Engineer: The target is a GNAT family acetyltransferase from Azospirillaceae, and the binder is a 63-residue minibinder.

Target sequence: MMTPVTFTTPQQQTITLRPAADPGDVDRVVQLGNQIHQDHQEHPDVFHSRFTLFPQGLWLAEREDGRLLGYAVSHPLALNASVPLDVVLTGPLARDVLYIHDVATDPAARGLGLGERLLDRLIAVAKAEGIGQLALTALDGLAPYWARFGFVETDVPALRAKLASYGPGAAYMLRAL

Starting binder: MIEVDKEELEKLKEKYPEEAKKFGNISKIYRVLAKYFRELFPDAGLVLIRYDKKKKVFRISKA

The two are predicted to dock like this:
């Protein structure tokens, strides 16, 4: 179902996007994520619980030498729900949307379009699962970035207080497929 | 929301032996805590668990 996808950089390096295969892959994602997100550290079990609940939603972007350059973490969720960072999930998961927990790329890999390539993998996951929408919570004023990829800020009155608690510039966003 | 310290957690592991068995990638702690929470709140769907290092407690809530 989730066959790896590869591309070659201008420097003739092969990069593979693939689902996580085991907990060791999750540990690599945790390490990179905490390096990238210095202000939003997350406990390893946050990632491991999501892998356990929805392994097909966790993707790695690897260079051929084994270096992890990026990742995506997603899982099904109820429409109009937002999950804070740094919480472990113990199911069950509603299946209204594919909720994107994180898409992150190593700054050293800028210019390769990895964020968009990882999003393309999550779109394929949603379609394979029969899920017709993607959702995310954009933090720290990042809604304009996601808007370029077809996400639309959506005002959900029940989420206003929760979004405010995440800090300024938090927005709930949807993309129909 | 409820809070469970580590002493309470050890007692809960004895109360829920099937959940306390290691299974899969998630620590048995979370399955025990989720079972306990769902007994207190039977209509809970998705359960959220965070460890609060300052208070030294697990904080458990529904989504």
């Amino acid at each position: 179902m989730m066959t790896p996808v590869t591309f070659t950089t201008p420097q003739q390096q092969t990069i593979t996007l693939r689902p996580a295969a085991d907990p060791g892959d999750v540990d690599r994602v945790v390490q990179l994520g905490n390096q990238i997100h210095q202000d939003h550290q997350e406990h390893p079990d946050v990632f491991h619980s999501r892998f356990t609940l929805f392994p097909q939603g966790l993707w790695l972007a690897e260079r051929e030498d084994g270096r992890l350059l990026g990742y995506a973490v997603s899982h099904p969720l109820a429409l109009n729900a937002s999950v804070p960072l740094d919480v472990v999930l113990t199911g069950p998961l509603a299946r209204d949307v594919l909720y994107i927990h994180d898409v992150a790329t190593d700054p050293a890999a800028r210019g390769l379009g990895l964020g968009e390539r990882l999003l393309d993998r999550l779109i394929a996951v949603a379609k394979a699962e029969g899920i017709g929408q993607l959702a995310l919570t954009a933090l720290d004023g990042l809604a304009p970035y996601w808007a370029r990829f077809g996400f639309v800020e959506t005002d959900v009155p029940a989420l206003r207080a929760k979004l405010a608690s995440y800090g300024p510039g938090a927005a709930y966003m949807l993309r129909a497929l | 929301m409820i809070e469970v310290d580590k002493e309470e957690l050890e007692k809960l592991k004895e109360k829920y032996p099937e959940e306390a068995k290691k299974f899969g990638n998630i620590s048995k702690i979370y399955r025990v805590l989720a079972k306990y929470f769902r007994e207190l709140f039977p209509d809970a769907g998705l359960v959220l668990i965070r460890y609060d290092k300052k208070k030294k407690v697990f904080r458990i809530s529904k989504a």

Where is the site?

Analyst: It lies mainly along the target's loop from P84 to L93, beside a helical patch that includes D45 and S49. None of these binders has been made or assayed, so structures and outcomes alike are computed. Each variant is compared with the template, the best design so far.

Engineer: What happens to binding if we go with V to F at binder position 47?

Analyst: Predicted binding gets much weaker. V47 hydrogen-bonds through its backbone to target T90, and with F47 the binder has no reliable placement. The bulky ring may keep the strand from lying against the target's loop.

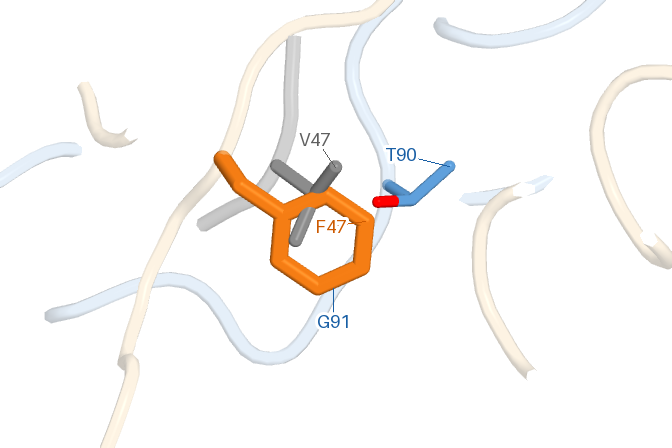
V to F at position 47, with the old side chain gray, the new one orange, and target T90 and G91 blue. Dashes in these pictures mark polar contacts in a single prediction; the text goes by what most predictions agree on, which may be fewer bonds.

Engineer: Is binding diminished with A to K at position 34?

Analyst: Yes, sharply, in the prediction. A34 rests against target T90 from the binder's third helix, while the lysine variant finds no convincing fit. There is probably too little room for a long, charged side chain.

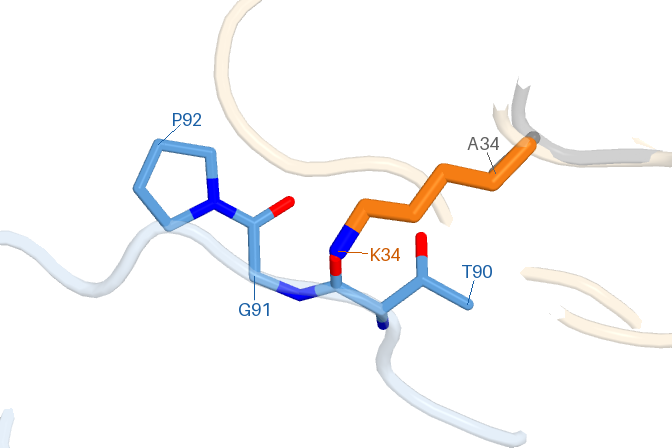
A to K at position 34, overlaid on the template's pose, with target T90, G91 and P92.

Engineer: L to I at position 46: good idea or bad idea for binding?

Analyst: Bad idea; modelled binding drops steeply. L46, in a binder loop, nestles against target L89, G91 and L93, and with isoleucine the docking becomes uncertain. The two are equally large, so branching next to the backbone may be the problem.

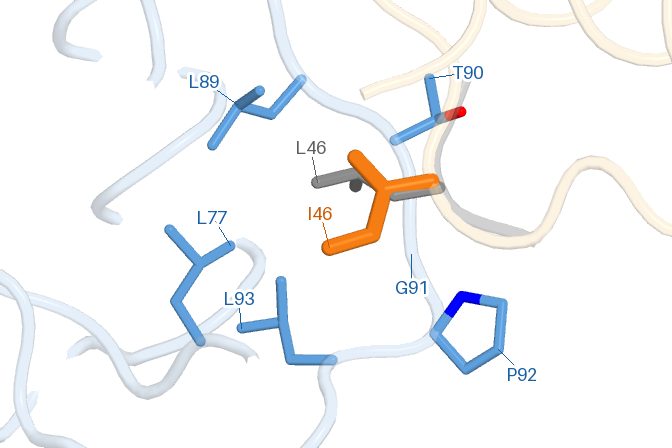
L to I at position 46, with target L89, G91 and L93.

Engineer: Say whether K to E at position 6 hurts or helps.

Analyst: Neither; predicted binding is about the same, and the template keeps K6. This position in the first helix has no lasting target contact with either residue, which probably explains why reversing its charge matters so little.

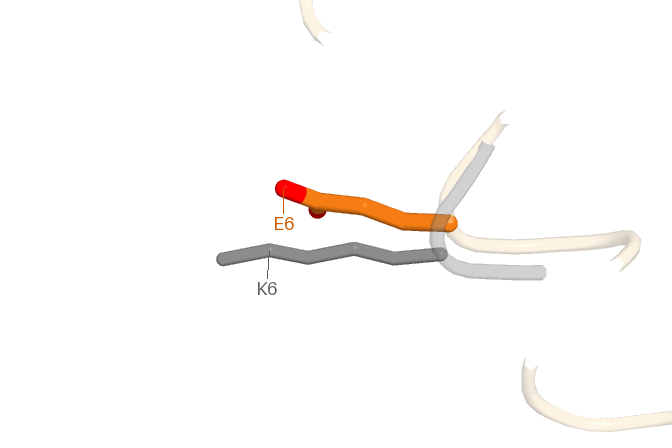
K to E at position 6, with no target residue near enough to draw.

Engineer: What happens with L to V at position 48?

Analyst: Computed binding gets weaker. On the second strand, L48 touches target V87, and valine touches target L89 as well. Binder R38 gains a hydrogen bond to target T90, while binder V47 loses one. Valine's shorter, branched shape may seat the strand less well despite the added contact.

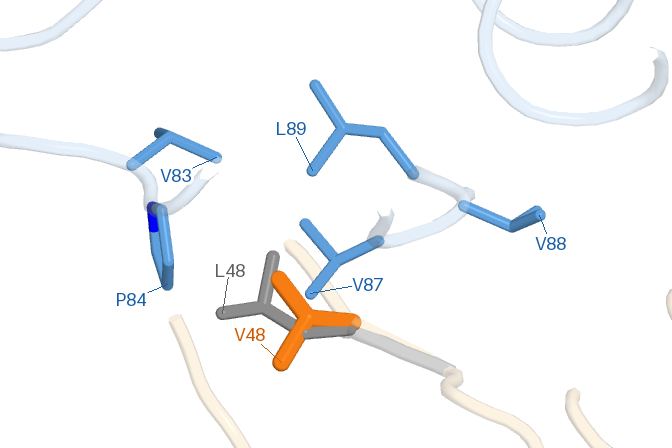
L to V at position 48, with target V87 and L89.

Engineer: Is binding diminished in the variant with L to R at position 46 and L to F at position 48?

Analyst: Yes, it is predicted to fall greatly. The leucines cover target V87, L89, G91 and L93, and the variant has no dependable bound arrangement. Charge against that greasy surface or added bulk could be responsible, but the mutations cannot be separated.

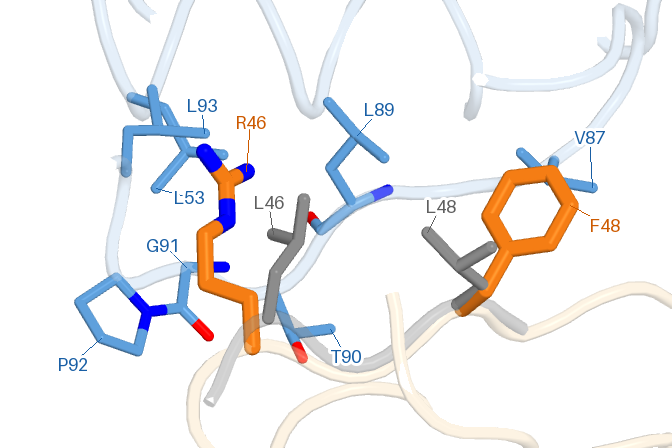
L to R at position 46 and L to F at position 48, overlaid on the template's pose, with target V87, L89 and L93.

Engineer: R to T at position 38: good idea or bad?

Analyst: Bad; expected affinity drops a long way. R38 reaches from the third helix to hydrogen-bond with the backbone of target T90 and G91. Threonine makes no stable contact, and binder V47 loses a bond to T90, although binder I49 gains packing against target V88. Threonine also suits helices poorly, so the lost bonds may not be the cause.

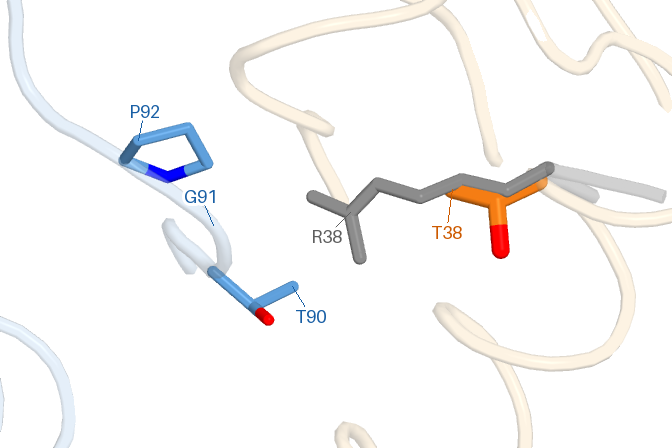
R to T at position 38, with target T90, G91 and P92.

Engineer: Say whether Y to K at position 30, with I to L at position 49, hurts or helps.

Analyst: It hurts predicted binding badly. Binder Y30 hydrogen-bonds to target D45 and lies against D45 and V88, while binder I49 pairs backbone to backbone with that valine. The variant cannot be placed with confidence. Losing the ring or unsettling the strand could each explain that.

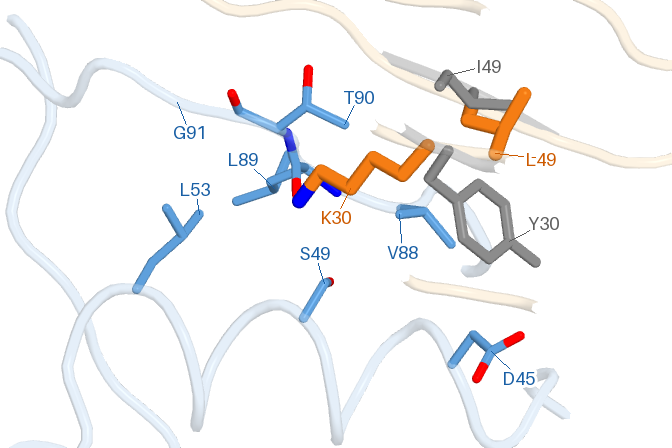
Y to K at position 30 and I to L at position 49, overlaid on the template's pose, with target D45 and V88.

Engineer: What happens if we go with L to A at position 46?

Analyst: Modelled binding weakens. Leucine's packing against target L89, G91 and L93 gives way to a backbone hydrogen bond with target P92. Binder L48 picks up target V83 and L89, and binder R38 adds a bond to target T90, but these apparently cannot replace the leucine's nonpolar bulk.

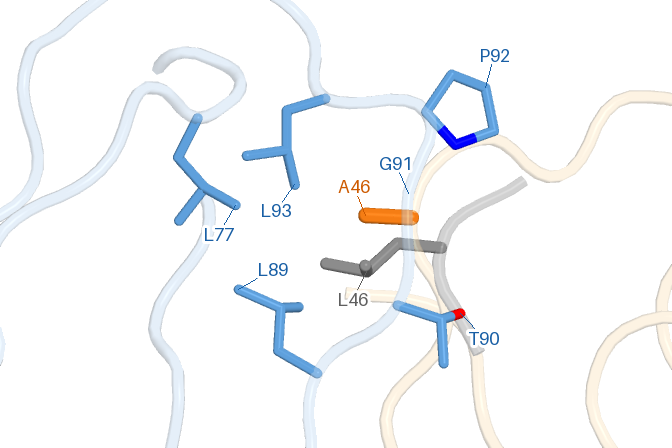
L to A at position 46, with target L89, G91, P92 and L93.

Engineer: Is binding diminished with R to Y at position 31?

Analyst: No, it is predicted to be enhanced, and this variant becomes the template. R31, on the third helix, has no persistent target contact, and tyrosine only grazes target T52. So faint a contact does not explain the gain.

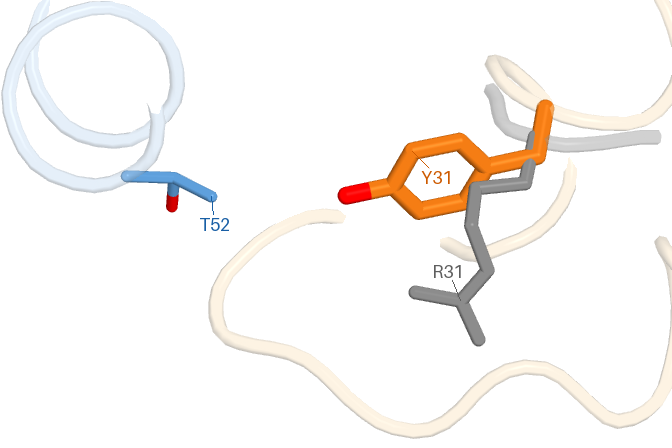
R to Y at position 31, with target T52.

Engineer: I to N at position 26 with A to Y at position 63: good idea or bad?

Analyst: Bad; computed binding falls sharply. In the template, binder loop residue I26 lies against target D45, H48 and S49, and the binder's terminal A63 brushes target K162. The variant has no trustworthy placement. Losing the nonpolar cover on the target's helix is a plausible cause, but the tyrosine could contribute.

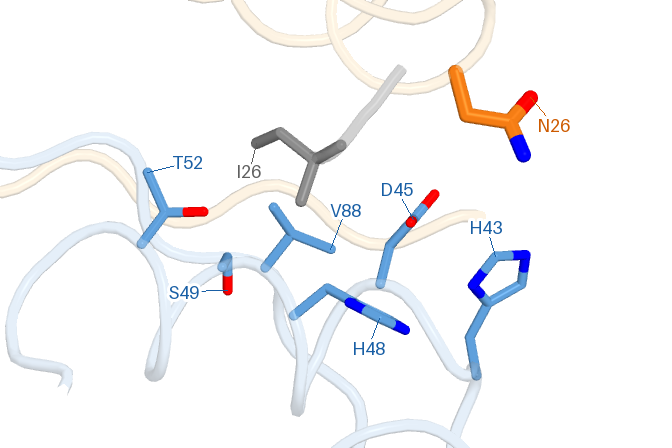
I to N at position 26, overlaid on the template's pose, with target D45, H48 and S49.

Engineer: Say whether L to Q at position 48 hurts or helps.

Analyst: It helps predicted binding, so Q48 joins Y31 in the template. Glutamine keeps leucine's contact with target V87 and extends to target P84. Its longer reach and polar tip may suit this edge of the loop. The gain comes despite lost hydrogen bonds from binder R38 to target G91 and from binder V47 to target T90.

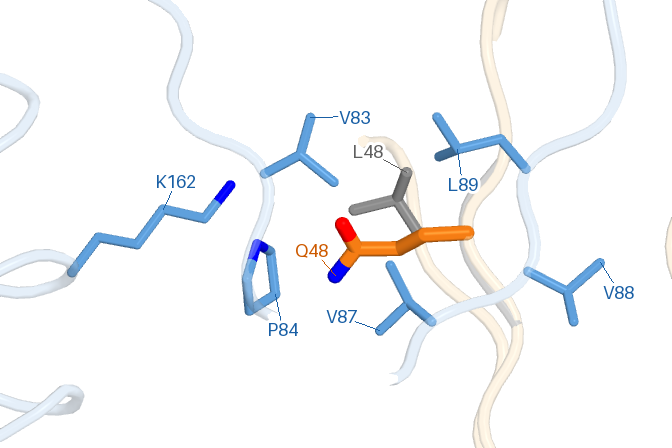
L to Q at position 48, with target P84 and V87.

Engineer: What happens with Q to V at position 48 plus A to M at position 63?

Analyst: Binding is expected to weaken. Position 48 trades target P84 and V87 for L89, and position 63 trades glancing contact with target L89 and K162 for packing against V83. The hydrogen bonds just lost both return. The result agrees with valine's earlier showing at 48, though methionine's share is unknown.

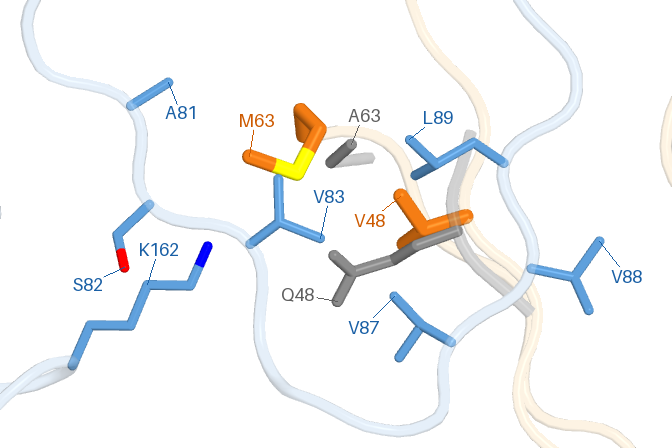
Q to V at position 48 and A to M at position 63, with target V83, V87 and L89.

Engineer: Is binding diminished with A to V at position 34 and L to I at position 46?

Analyst: Yes, severely, in the model. A34 normally meets target T90, and L46 meets target L89, G91 and L93, but this variant has no clear docking position. Isoleucine at 46 did that alone earlier, so we learn little about valine at 34.

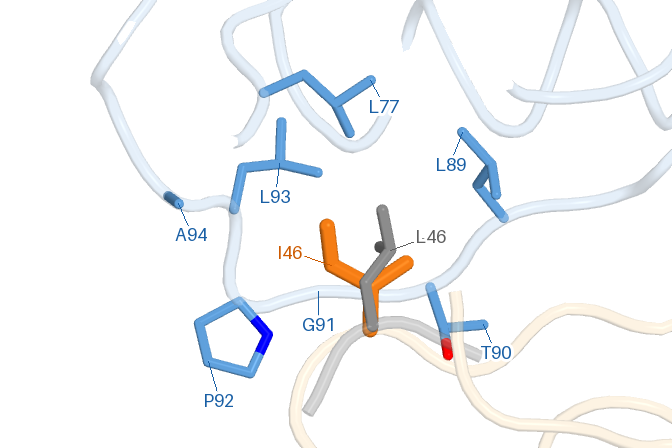
L to I at position 46, with target L89, G91 and L93.

Engineer: R to H at position 38: good idea or bad?

Analyst: Neither, really. Predicted binding holds steady, and R38 stays. Histidine loses arginine's bond to the backbone of target T90 and makes no regular contact of its own, while packing against T90 passes from binder A34 to L46. That bond therefore looks dispensable in this template, and threonine's earlier cost may reflect its shape or poor fit in a helix.

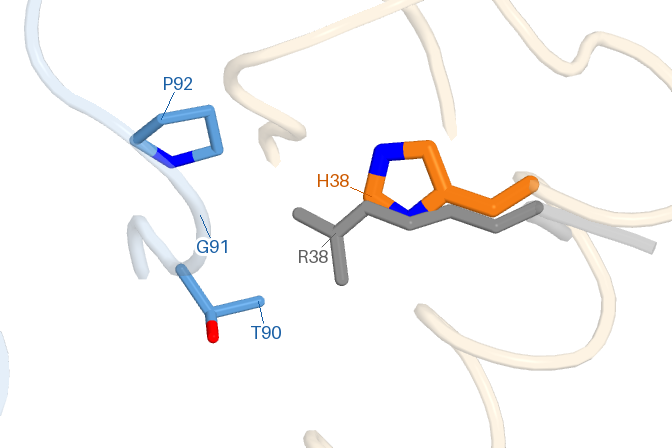
R to H at position 38, with target T90, G91 and P92.

Engineer: Say whether I to R at position 26 hurts or helps.

Analyst: It hurts modelled binding. Arginine forms a salt bridge with target D45 and still touches H48, but gives up isoleucine's packing against D45 and S49. Binder N25 also leaves target P23. The charge pair apparently does not repay the lost packing.

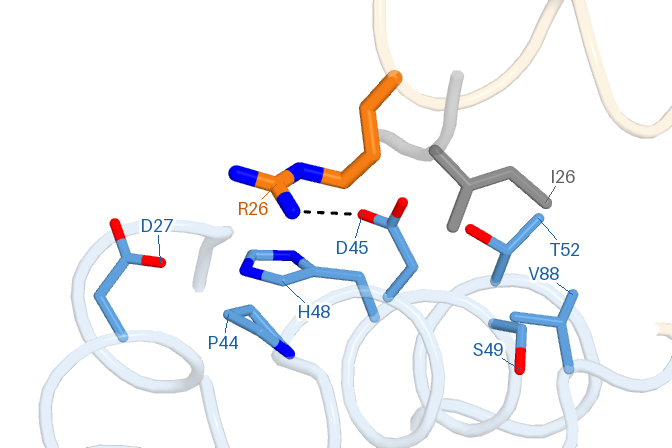
I to R at position 26, with target D45, H48 and S49.

Engineer: What happens if we go with I to R at position 26 and S to M at position 27?

Analyst: Predicted binding improves, and both mutations enter the template. R26 forms the salt bridge with target D45 and lies against D45 and H48. On the third helix, S27 only skimmed D45, whereas methionine covers target D45, H48 and S49. Since R26 alone does worse, methionine makes the difference here, probably by restoring the cover isoleucine provided. Its effect without arginine is unknown.

Elsewhere, binder Y31 now meets target T90, and binder R38 shifts its bond from the backbone of target T90 to G91. Binder V47 loses its backbone pairing with T90, and binder N25 loses target P23.

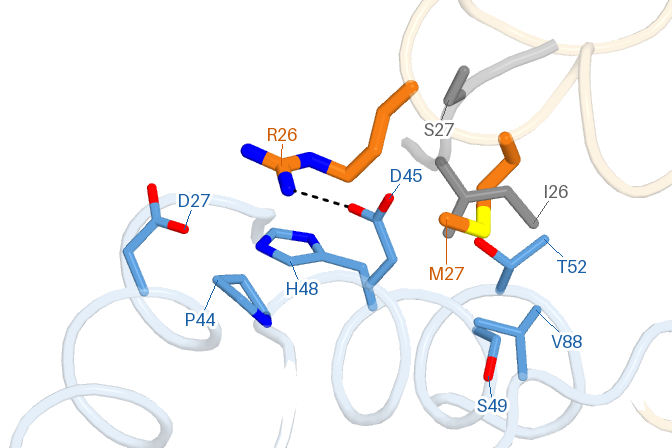
I to R at position 26 and S to M at position 27, with target D45, H48 and S49.

Engineer: Is binding diminished with A to E at position 63?

Analyst: Yes, it is predicted to be, so A63 stays. Alanine lightly touches target L89 and K162, and glutamate only skims target A81, S82 and K162, forming no salt bridge. Binder M27, L46 and Q48 lose contact with target D45, L93 and P84 respectively, which suggests that the mutation shifts how the binder sits.

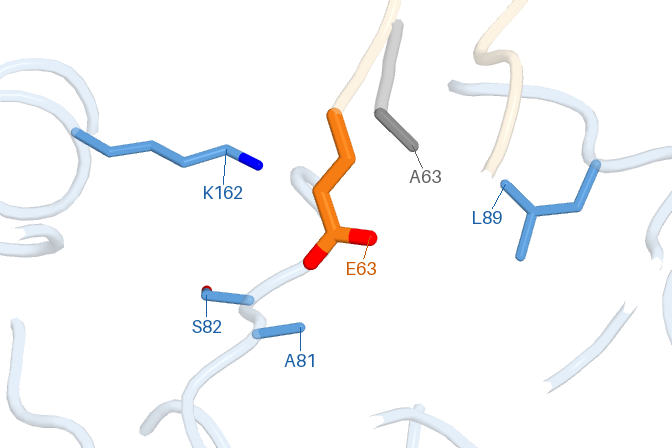
A to E at position 63, with target A81, S82 and K162.

Engineer: Which design comes out best overall?

Analyst: The one carrying I to R at position 26, S to M at position 27, R to Y at position 31 and L to Q at position 48. Its predicted binding is far better than the starting binder's, and its interface is modelled with confidence.

Final binder: MIEVDKEELEKLKEKYPEEAKKFGNRMKIYYVLAKYFRELFPDAGLVQIRYDKKKKVFRISKA

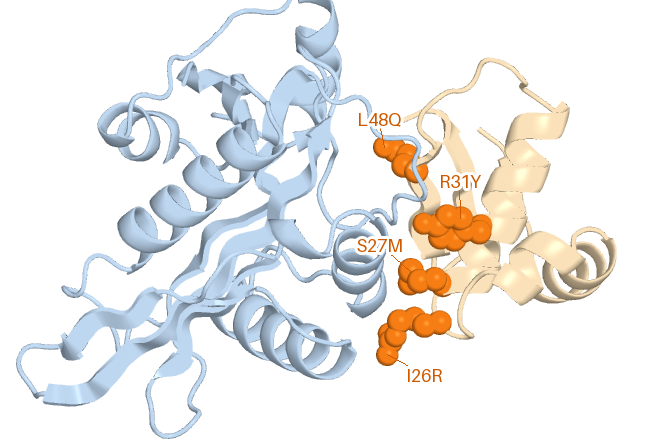
The whole final complex, with the target pale blue, the binder pale orange, and side chains that differ from the start as orange spheres.

Engineer: What does this target want from a binder?

Analyst: Along the target's loop, the predictions favor backbone pairing and closely fitted side chains. Binder I49 pairs with target V88, and binder R50 hydrogen-bonds to the backbone of target L85 and D86 while resting on V87. Leucine is preferred at 46, against target L89, G91 and L93, and glutamine at 48, reaching target P84 and V87. A small alanine at 34 and tyrosine at 31 meet target T90, and either arginine or histidine serves at 38.

At the target's helix, the predictions favor charge backed by packing: arginine at 26 for target D45, together with methionine at 27 across D45, H48 and S49. Binder Y30 links the two regions by touching target D45 and V88.

They disfavor isoleucine or alanine at 46, phenylalanine at 47, valine at 48, lysine at 34, threonine at 38, glutamate at 63, and arginine at 26 without the neighboring methionine.